The target is a bacterial M52 peptidase: MSCRILVAGLGNIFLGDDGFGVEVVRRLSAETLPGSVRVGDFGIRALHLAYELADGGYENTILIDAARMGDKPGTVYLIKPDLDTIFSDSSEFPDGHAMDFRLVLRLVRSLSGKTGDIYIVGCEPLQFEDQIGLSKPVAAAVNEALKLIHERLAEWEQIRADHA

The starting design is a 92-residue helical minibinder: MSKELKEMLKAKKNYIKLAKKAMKNIKKLTEEEKREPIERHSKAIEELAELINMDPEELKNKSLEDIFLFQKMYVLDNMAEIIEMLKEKEKQ

The two are predicted to dock like this:
Amino acid sequence: MSCRILVAGLGNIFLGDDGFGVEVVRRLSAETLPGSVRVGDFGIRALHLAYELADGGYENTILIDAARMGDKPGTVYLIKPDLDTIFSDSSEFPDGHAMDFRLVLRLVRSLSGKTGDIYIVGCEPLQFEDQIGLSKPVAAAVNEALKLIHERLAEWEQIRADHA
Amino acid sequence: MSKELKEMLKAKKNYIKLAKKAMKNIKKLTEEEKREPIERHSKAIEELAELINMDPEELKNKSLEDIFLFQKMYVLDNMAEIIEMLKEKEKQ
């Protein structure tokens, strides 16, 4: 069965809360998921992920990453970026980190005009530089992120399912 | 200089700063504490080994410090590739 849904984790496990996306996909990889779903730990491989998105034929993609948006640490976000407008203004997430989801989206736009729908499941980091491993509030947010991911997967599977 | 190139150069500078702190954090860990990340992320380390043409078991048996240094080299090489790609686009 070909995969039509990608769930991809991004981040650097050595940089504190930047390991959030990797931890979420580590948890997902231990679960039984529908055959239409591919779970991938892309970690620090932003360019590789951009090629995968541009060439992979995915209908829906979830990118999981730390996302500093100014709320309290551990806040979980669901973001639907518009690839046509995300790069049209100068606003950027504060203190963007190397190989984050914004870099991936810029590279995808550069490589191809065709993708499926892309969603971001993000988490507000406490810090990137003070420890190895997730801070307490971000570690606690992993379960909430998993819940959001499962809700989206269930919705997409229900839409595509043949109930007959 | 394009906006994309400026942002990538800023991201590289920020990464170098964070990588220095990450090494300091690793050096503060006990030997037992260094083993946990290696086991937790064994699949990611195996994939890194393949990307750098190293035997996965060889990389997993290195110190956490050495594993991080190999990852840092790969990250910087990848950033350099993206920067060169953006510079080529700017010439057009």
């Amino acid at each position: 069965m070909s995969c039509r849904i990608l769930v991809a984790g991004l981040g650097n496990i050595f940089l504190g809360d930047d390991g959030f996306g990797v931890e979420v996909v580590r948890r997902l990889s231990a679960e039984t998921l529908p055959g239409s779903v591919r779970v991938g730990d892309f970690g620090i491989r932003a360019l590789h992920l951009a090629y995968e998105l541009a060439d992979g034929g995915y209908e829906n993609t979830i990118l999981i990453d730390a996302a500093r948006m100014g709320d309290k640490p551990g806040t979980v976000y669901l973001i639907k970026p518009d690839l046509d407008t995300i790069f049209s203004d100068s606003s950027e997430f504060p203190d963007g980190h190397a190989m984050d989801f914004r870099l991936v989206l810029r590279l995808v736009r550069s490589l191809s005009g065709k993708t499926g729908d892309i969603y971001i499941v993000g988490c507000e980091p406490l810090q990137f530089e003070d420890q190895i491993g997730l801070s307490k509030p971000v570690a606690a947010a992993v379960n909430e992120a998993l819940k959001l991911i499962h809700e989206r997967l269930a919705e997409w599977e229900q839409i595509r399912a043949d109930h007959a | 200089m394009s906006k994309e190139l400026k942002e990538m150069l800023k991201a590289k500078k920020n990464y170098i700063k964070l990588a220095k702190k990450a090494m300091k954090n690793i050096k503060k860990l006990t030997e037992e504490e260094k083993r946990e990340p290696i086991e937790r992320h064994s699949k990611a380390i195996e994939e890194l080994a393949e990307l750098i043409n190293m035997d996965p078991e060889e990389l997993k048996n290195k110190s956490l410090e050495d594993i991080f240094l190999f990852q840092k080299m790969y990250v910087l090489d990848n950033m350099a590739e993206i920067i060169e790609m953006l510079k080529e686009k700017e010439k057009q």

The site is built largely from target loops. Its hydrophobic patches include Ile13, Phe14, Leu15 and Ile132 on one side and Ile44, Leu47 and Met99 nearby, bordered by charged Glu23, Arg26, Arg45 and Arg106. The binder meets it with helices 1, 2 and 4. All structures and outcomes here are computed, not measured.

## Variant 1: V75L

Versus the starting design, our first incumbent, V75L is predicted to bind far more weakly. Val75, on binder helix 4, rests against target Ile44, and with leucine no reliable pose emerges. The space probably cannot accommodate leucine's longer, differently branched shape.

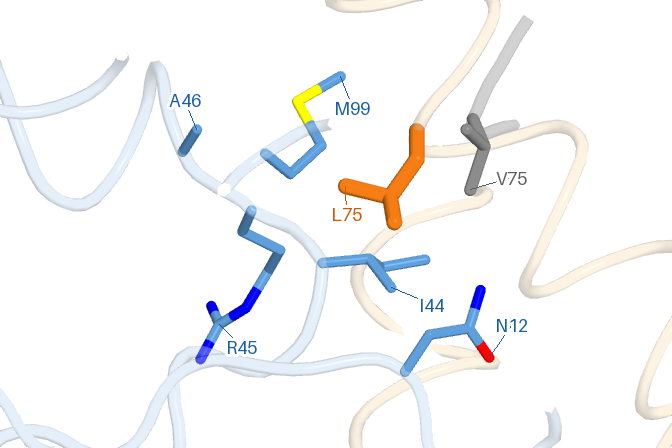
V75L laid onto the earlier pose near target Ile44 and Met99, with the old side chain gray, the new one orange and target residues blue. Only one of the repeated predictions is pictured each time, with dashes for its possible hydrogen bonds; the description keeps to bonds found in a majority of the models.

## Variant 2: N78D

N78D appears in the model to enhance binding, and becomes the incumbent. On helix 4, Asn78 lies against target Met99, whereas aspartate only grazes Ile44, Ala46, Leu47 and Met99. Binder Tyr74 picks up target Arg45 and binder Lys3 pairs with target Asp89, but the local contacts do not explain the gain.

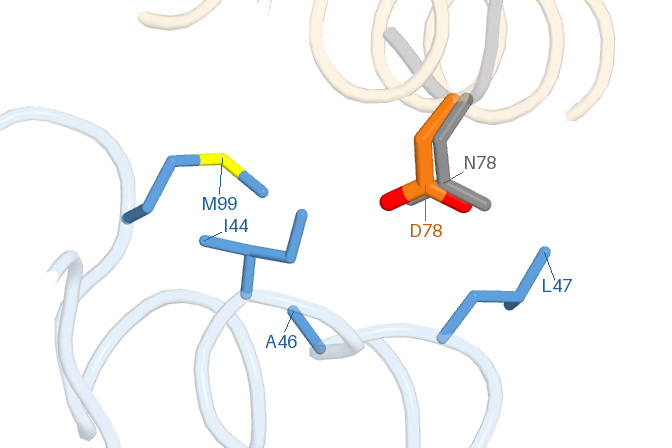
N78D beside target Ile44, Ala46, Leu47 and Met99.

## Variant 3: A22L+Q71A+K89R

The prediction for A22L+Q71A+K89R is sharply reduced affinity. No dependable pose remains. Alanine cannot reproduce binder Gln71's hydrogen bond to target Asn12 or its packing on Phe14 and Ile44, while leucine at 22 may crowd target Phe14 and Leu15. Either could be responsible; binder Lys89 was only brushing target Ser110.

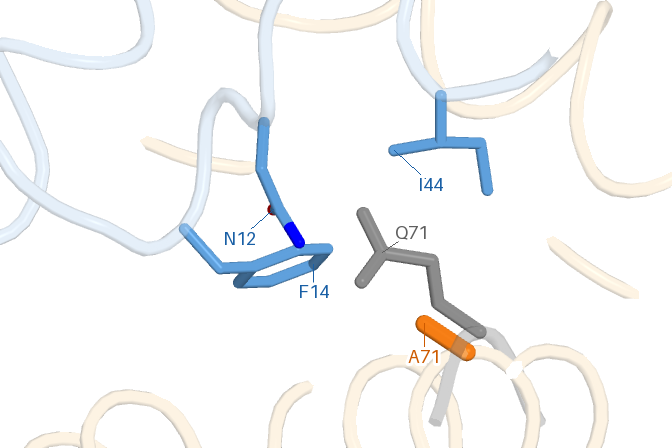
Q71A laid onto the earlier pose, near target Asn12, Phe14 and Ile44.

## Variant 4: M79V

Against the incumbent, M79V is predicted to be much the weaker binder. Met79 reaches from helix 4 to target Met99, which valine scarcely touches, and binder Ile67 and Tyr74 also lose packing. Reach seems to matter here.

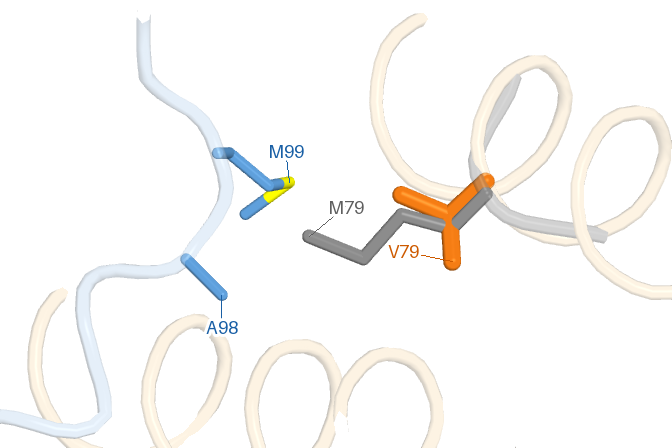
M79V facing target Ala98 and Met99.

## Variant 5: L18I+L51K

As modeled, L18I+L51K severely impairs binding. Binder residue 18 keeps target Leu15 but trades Phe128 for Gly96. Lysine at 51, on helix 2, puts a positive charge beside target Arg45. Repulsion is a plausible cause, though the pair does not isolate it.

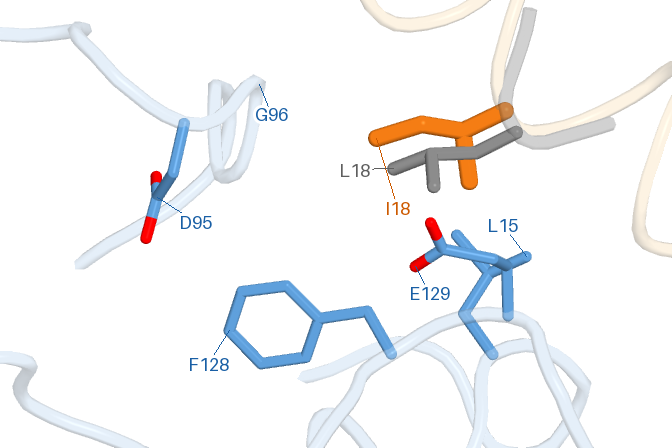
L18I among target Leu15, Gly96 and Phe128.

## Variant 6: Y15W+V75I

Y15W+V75I comes out as affinity-reducing in the prediction. Tryptophan on helix 1 loses tyrosine's packing against target Leu15, while binder Ile75 still meets target Ile44. The larger ring may fit poorly, although extra bulk at 75 could contribute.

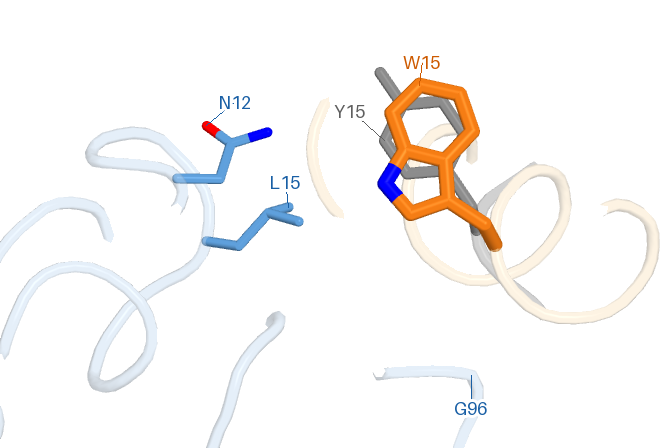
Y15W near target Asn12, Leu15 and Gly96.

## Variant 7: E7N+P37F

E7N+P37F is expected to bind more strongly than the incumbent, and replaces it. Proline on helix 2 contacts only target Ile132; phenylalanine covers Ile13 and Phe14 as well, and binder Asn25 and Leu29 now pack on Ile132 too. This fuller hydrophobic cluster probably outweighs the loss of binder Glu7's salt bridge to target Arg106.

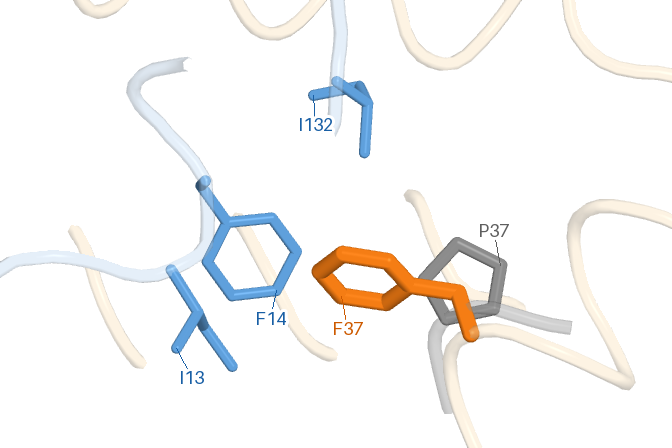
P37F against target Ile13, Phe14 and Ile132.

## Variant 8: L29M+F68D

In the model, L29M+F68D greatly impairs binding. The binder adopts another pose, losing the contacts of its Leu29 with target Ile132 and its Phe68 with target Phe14. Putting a carboxylate where two aromatic rings met is the likelier culprit.

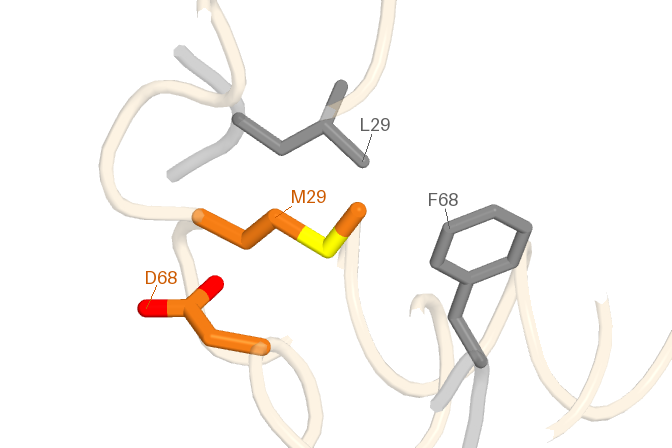
F68D and L29M, with the old binder laid onto the new pose and no target residue close enough to draw.

## Variant 9: E4D+R40H+L51D

The computed effect of E4D+R40H+L51D is higher affinity, so all three are carried forward. Binder Asp4 forms a salt bridge with target Arg106, which glutamate hardly reached. Binder Arg40 paired with target Glu23 but sat near the like-charged Arg26; histidine hydrogen-bonds to both. Binder Asp51 replaces nonpolar packing on target Arg45 with a salt bridge. Each suits the local charge, but their shares cannot be separated.

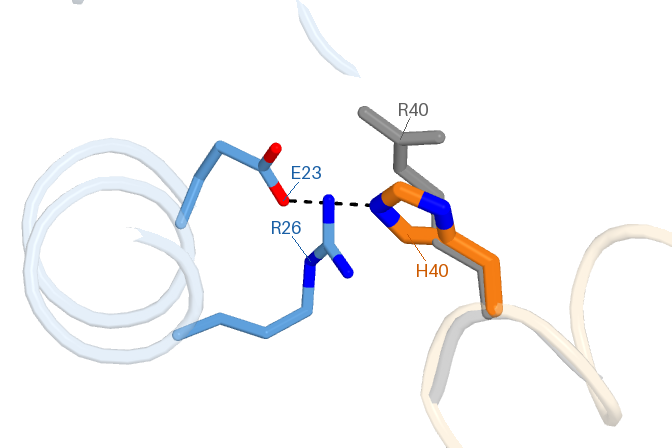
R40H beside target Glu23 and Arg26.

## Variant 10: K89R

K89R is predicted to bind about as well as the incumbent, which stays. Lys89, late in helix 4, hydrogen-bonds to the backbone of target Ser110, while arginine makes only glancing contact. That bond looks dispensable.

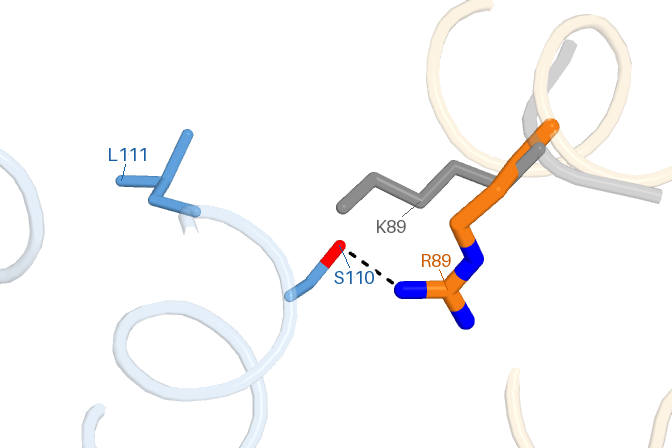
K89R near target Ser110 and Leu111.

## Variant 11: E47P+E81H+M85S

Modeling E47P+E81H+M85S leaves binding essentially unaffected, and the incumbent stands. Proline at binder position 47 packs on target Arg45, giving up a salt bridge to it but also removing a like charge near target Asp41; these may cancel. Binder residues 81 and 85 let go of target Leu47, apparently at little cost.

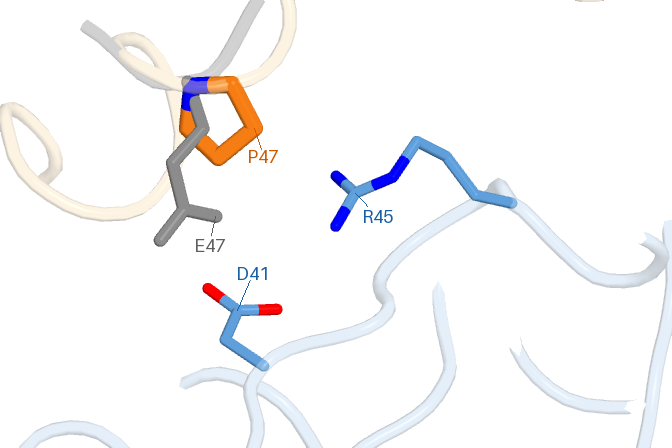
E47P near target Asp41 and Arg45.

## Variant 12: F37H+K89R

F37H+K89R is predicted to be affinity-neutral and is not adopted. Binder His37 keeps target Ile132 but loses Ile13 and Phe14, while arginine this time retains the Ser110 backbone bond. Phenylalanine's wider coverage thus seems unnecessary here, which tempers the reading of variant 7.

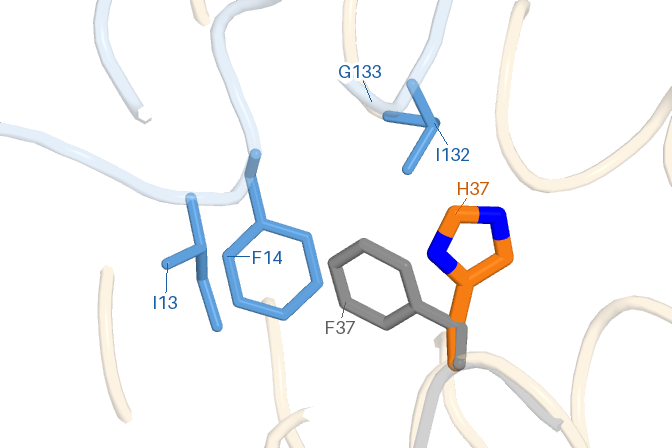
F37H beside target Ile13, Phe14 and Ile132.

## Variant 13: N7E+Q71N

N7E+Q71N is expected to roughly match the incumbent, without displacing it. Binder Glu7 restores its salt bridge to target Arg106 as binder Asp4 loses packing there. The shorter Asn71 gives up target Ile44 but holds Phe14 and the Asn12 hydrogen bond, suggesting that the amide matters more than its length.

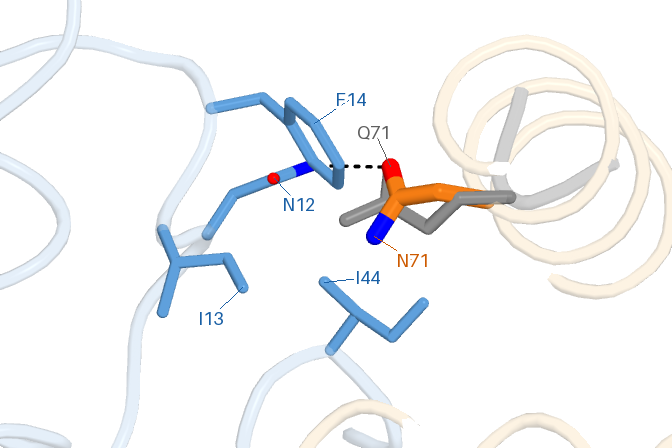
Q71N near target Asn12, Phe14 and Ile44.

## Variant 14: L18M

L18M appears to leave modeled binding unchanged, so leucine stays. Methionine on helix 1 keeps target Leu15 and Glu129 and exchanges His97 for Gly96, a comparable fit for a flexible hydrophobic side chain.

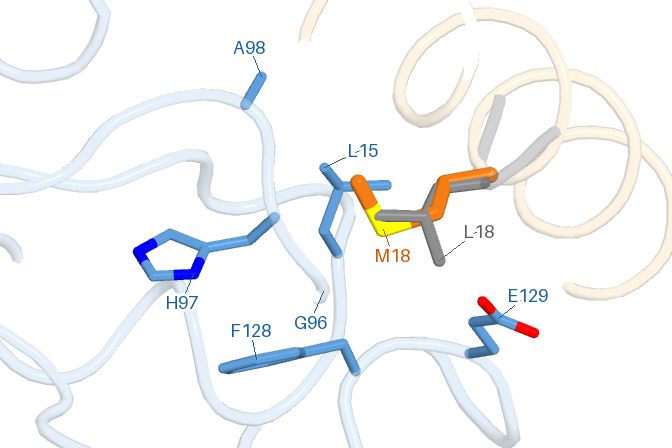
L18M among target Leu15, Gly96, His97 and Glu129.

## Variant 15: A11V+L18A+I26L

A11V+L18A+I26L also has a neutral predicted effect on affinity and is set aside. Binder Val11 gains target Phe93, and Leu26 preserves packing on target Phe14 and Ile132. Even alanine at 18 still meets target Leu15 and Glu129. This tolerance points further toward lysine as the problem in variant 5.

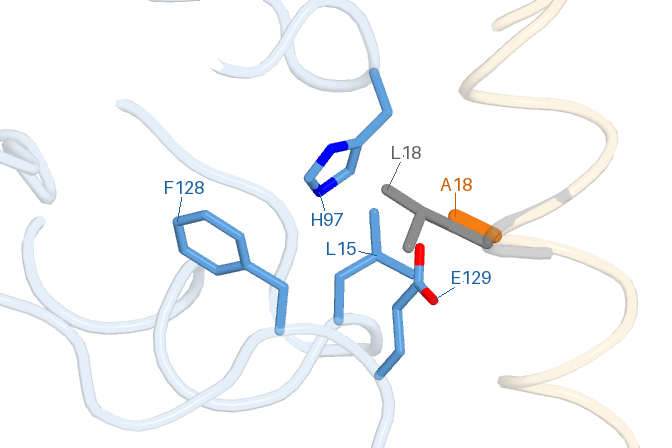
L18A near target Leu15, His97 and Glu129.

## Variant 16: K3E+L64I+I67T

Relative to the incumbent, K3E+L64I+I67T is predicted to bind far more weakly. Binder residue 3 loses its faint contacts near target Arg106, and residues 64 and 67 both pack on target Phe14. Further along helix 4, however, Val75, Met79 and Ile82 lose target Ile44, Met99 and Leu47, respectively. The helix may have shifted, though no single substitution clearly explains why.

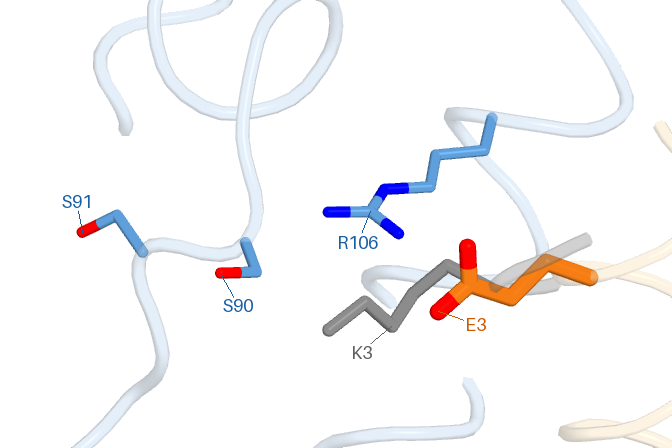
K3E near target Ser90, Ser91 and Arg106.

## Variant 17: M85R

With M85R, modeled binding is about the same, and the incumbent remains. Methionine on helix 4 only skims target Leu47, Leu107 and Leu111. Arginine packs against and hydrogen-bonds to target Tyr51, but this peripheral contact brings no evident benefit.

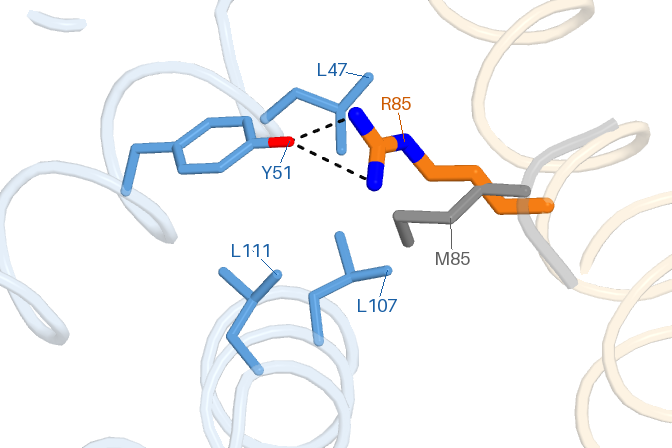
M85R near target Leu47, Tyr51, Leu107 and Leu111.

## Variant 18: M79F

The prediction for M79F is little change in affinity, so methionine is kept. Phenylalanine preserves the packing on target Met99, although helix 1 sheds a few contacts. Taken with M79V, this suggests that the position needs a hydrophobic side chain large enough to span the gap.

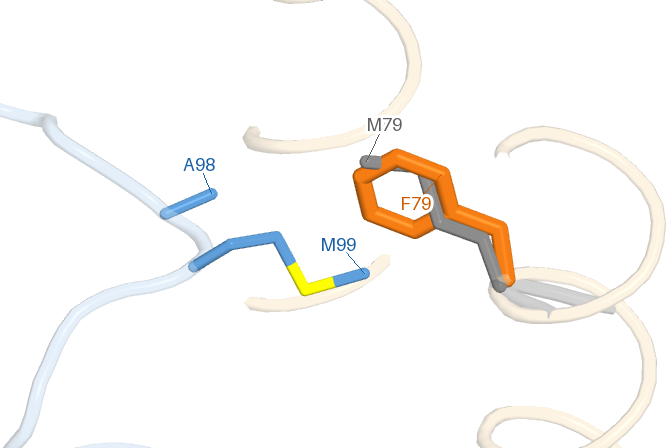
M79F facing target Ala98 and Met99.

## The resulting design

The best design is variant 9, carrying E4D+E7N+P37F+R40H+L51D+N78D: MSKDLKNMLKAKKNYIKLAKKAMKNIKKLTEEEKREFIEHHSKAIEELAEDINMDPEELKNKSLEDIFLFQKMYVLDDMAEIIEMLKEKEKQ

It has a confidently modeled interface and is predicted to bind far better than the starting design.

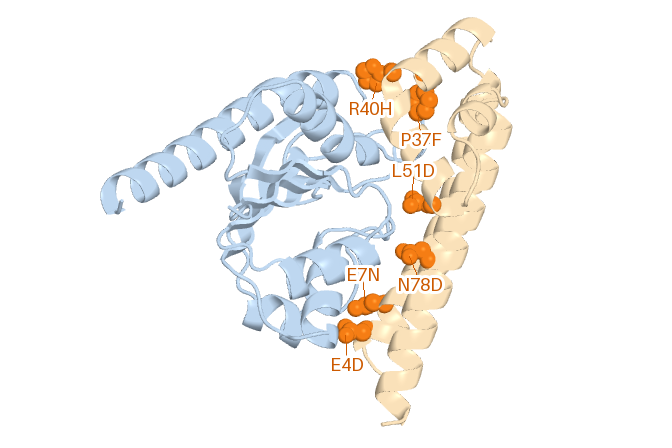
The final complex, with the target pale blue, the binder pale orange and side chains that differ from the start as orange spheres.

## What this target wants

The predictions favor a closely fitted helix 4: compact valine at binder position 75 against target Ile44, methionine or phenylalanine at 79 against target Met99, and aspartate over asparagine at 78. Grouped substitutions also suggest keeping an amide at 71 for target Asn12, phenylalanine at 68 for target Phe14, tyrosine at 15 for target Leu15, and a ring at 37 for target Ile132.

Around this core, they favor matching the target's charges, with acidic binder residues near its Arg45 and Arg106 and histidine at 40 between its Glu23 and Arg26. Binder positions 18, 47, 81, 85 and 89 look comparatively permissive. The clearest things to avoid are leucine at 75 and valine at 79; positive charge at 51, negative charge at 68 and loss of the amide at 71 are probable liabilities too.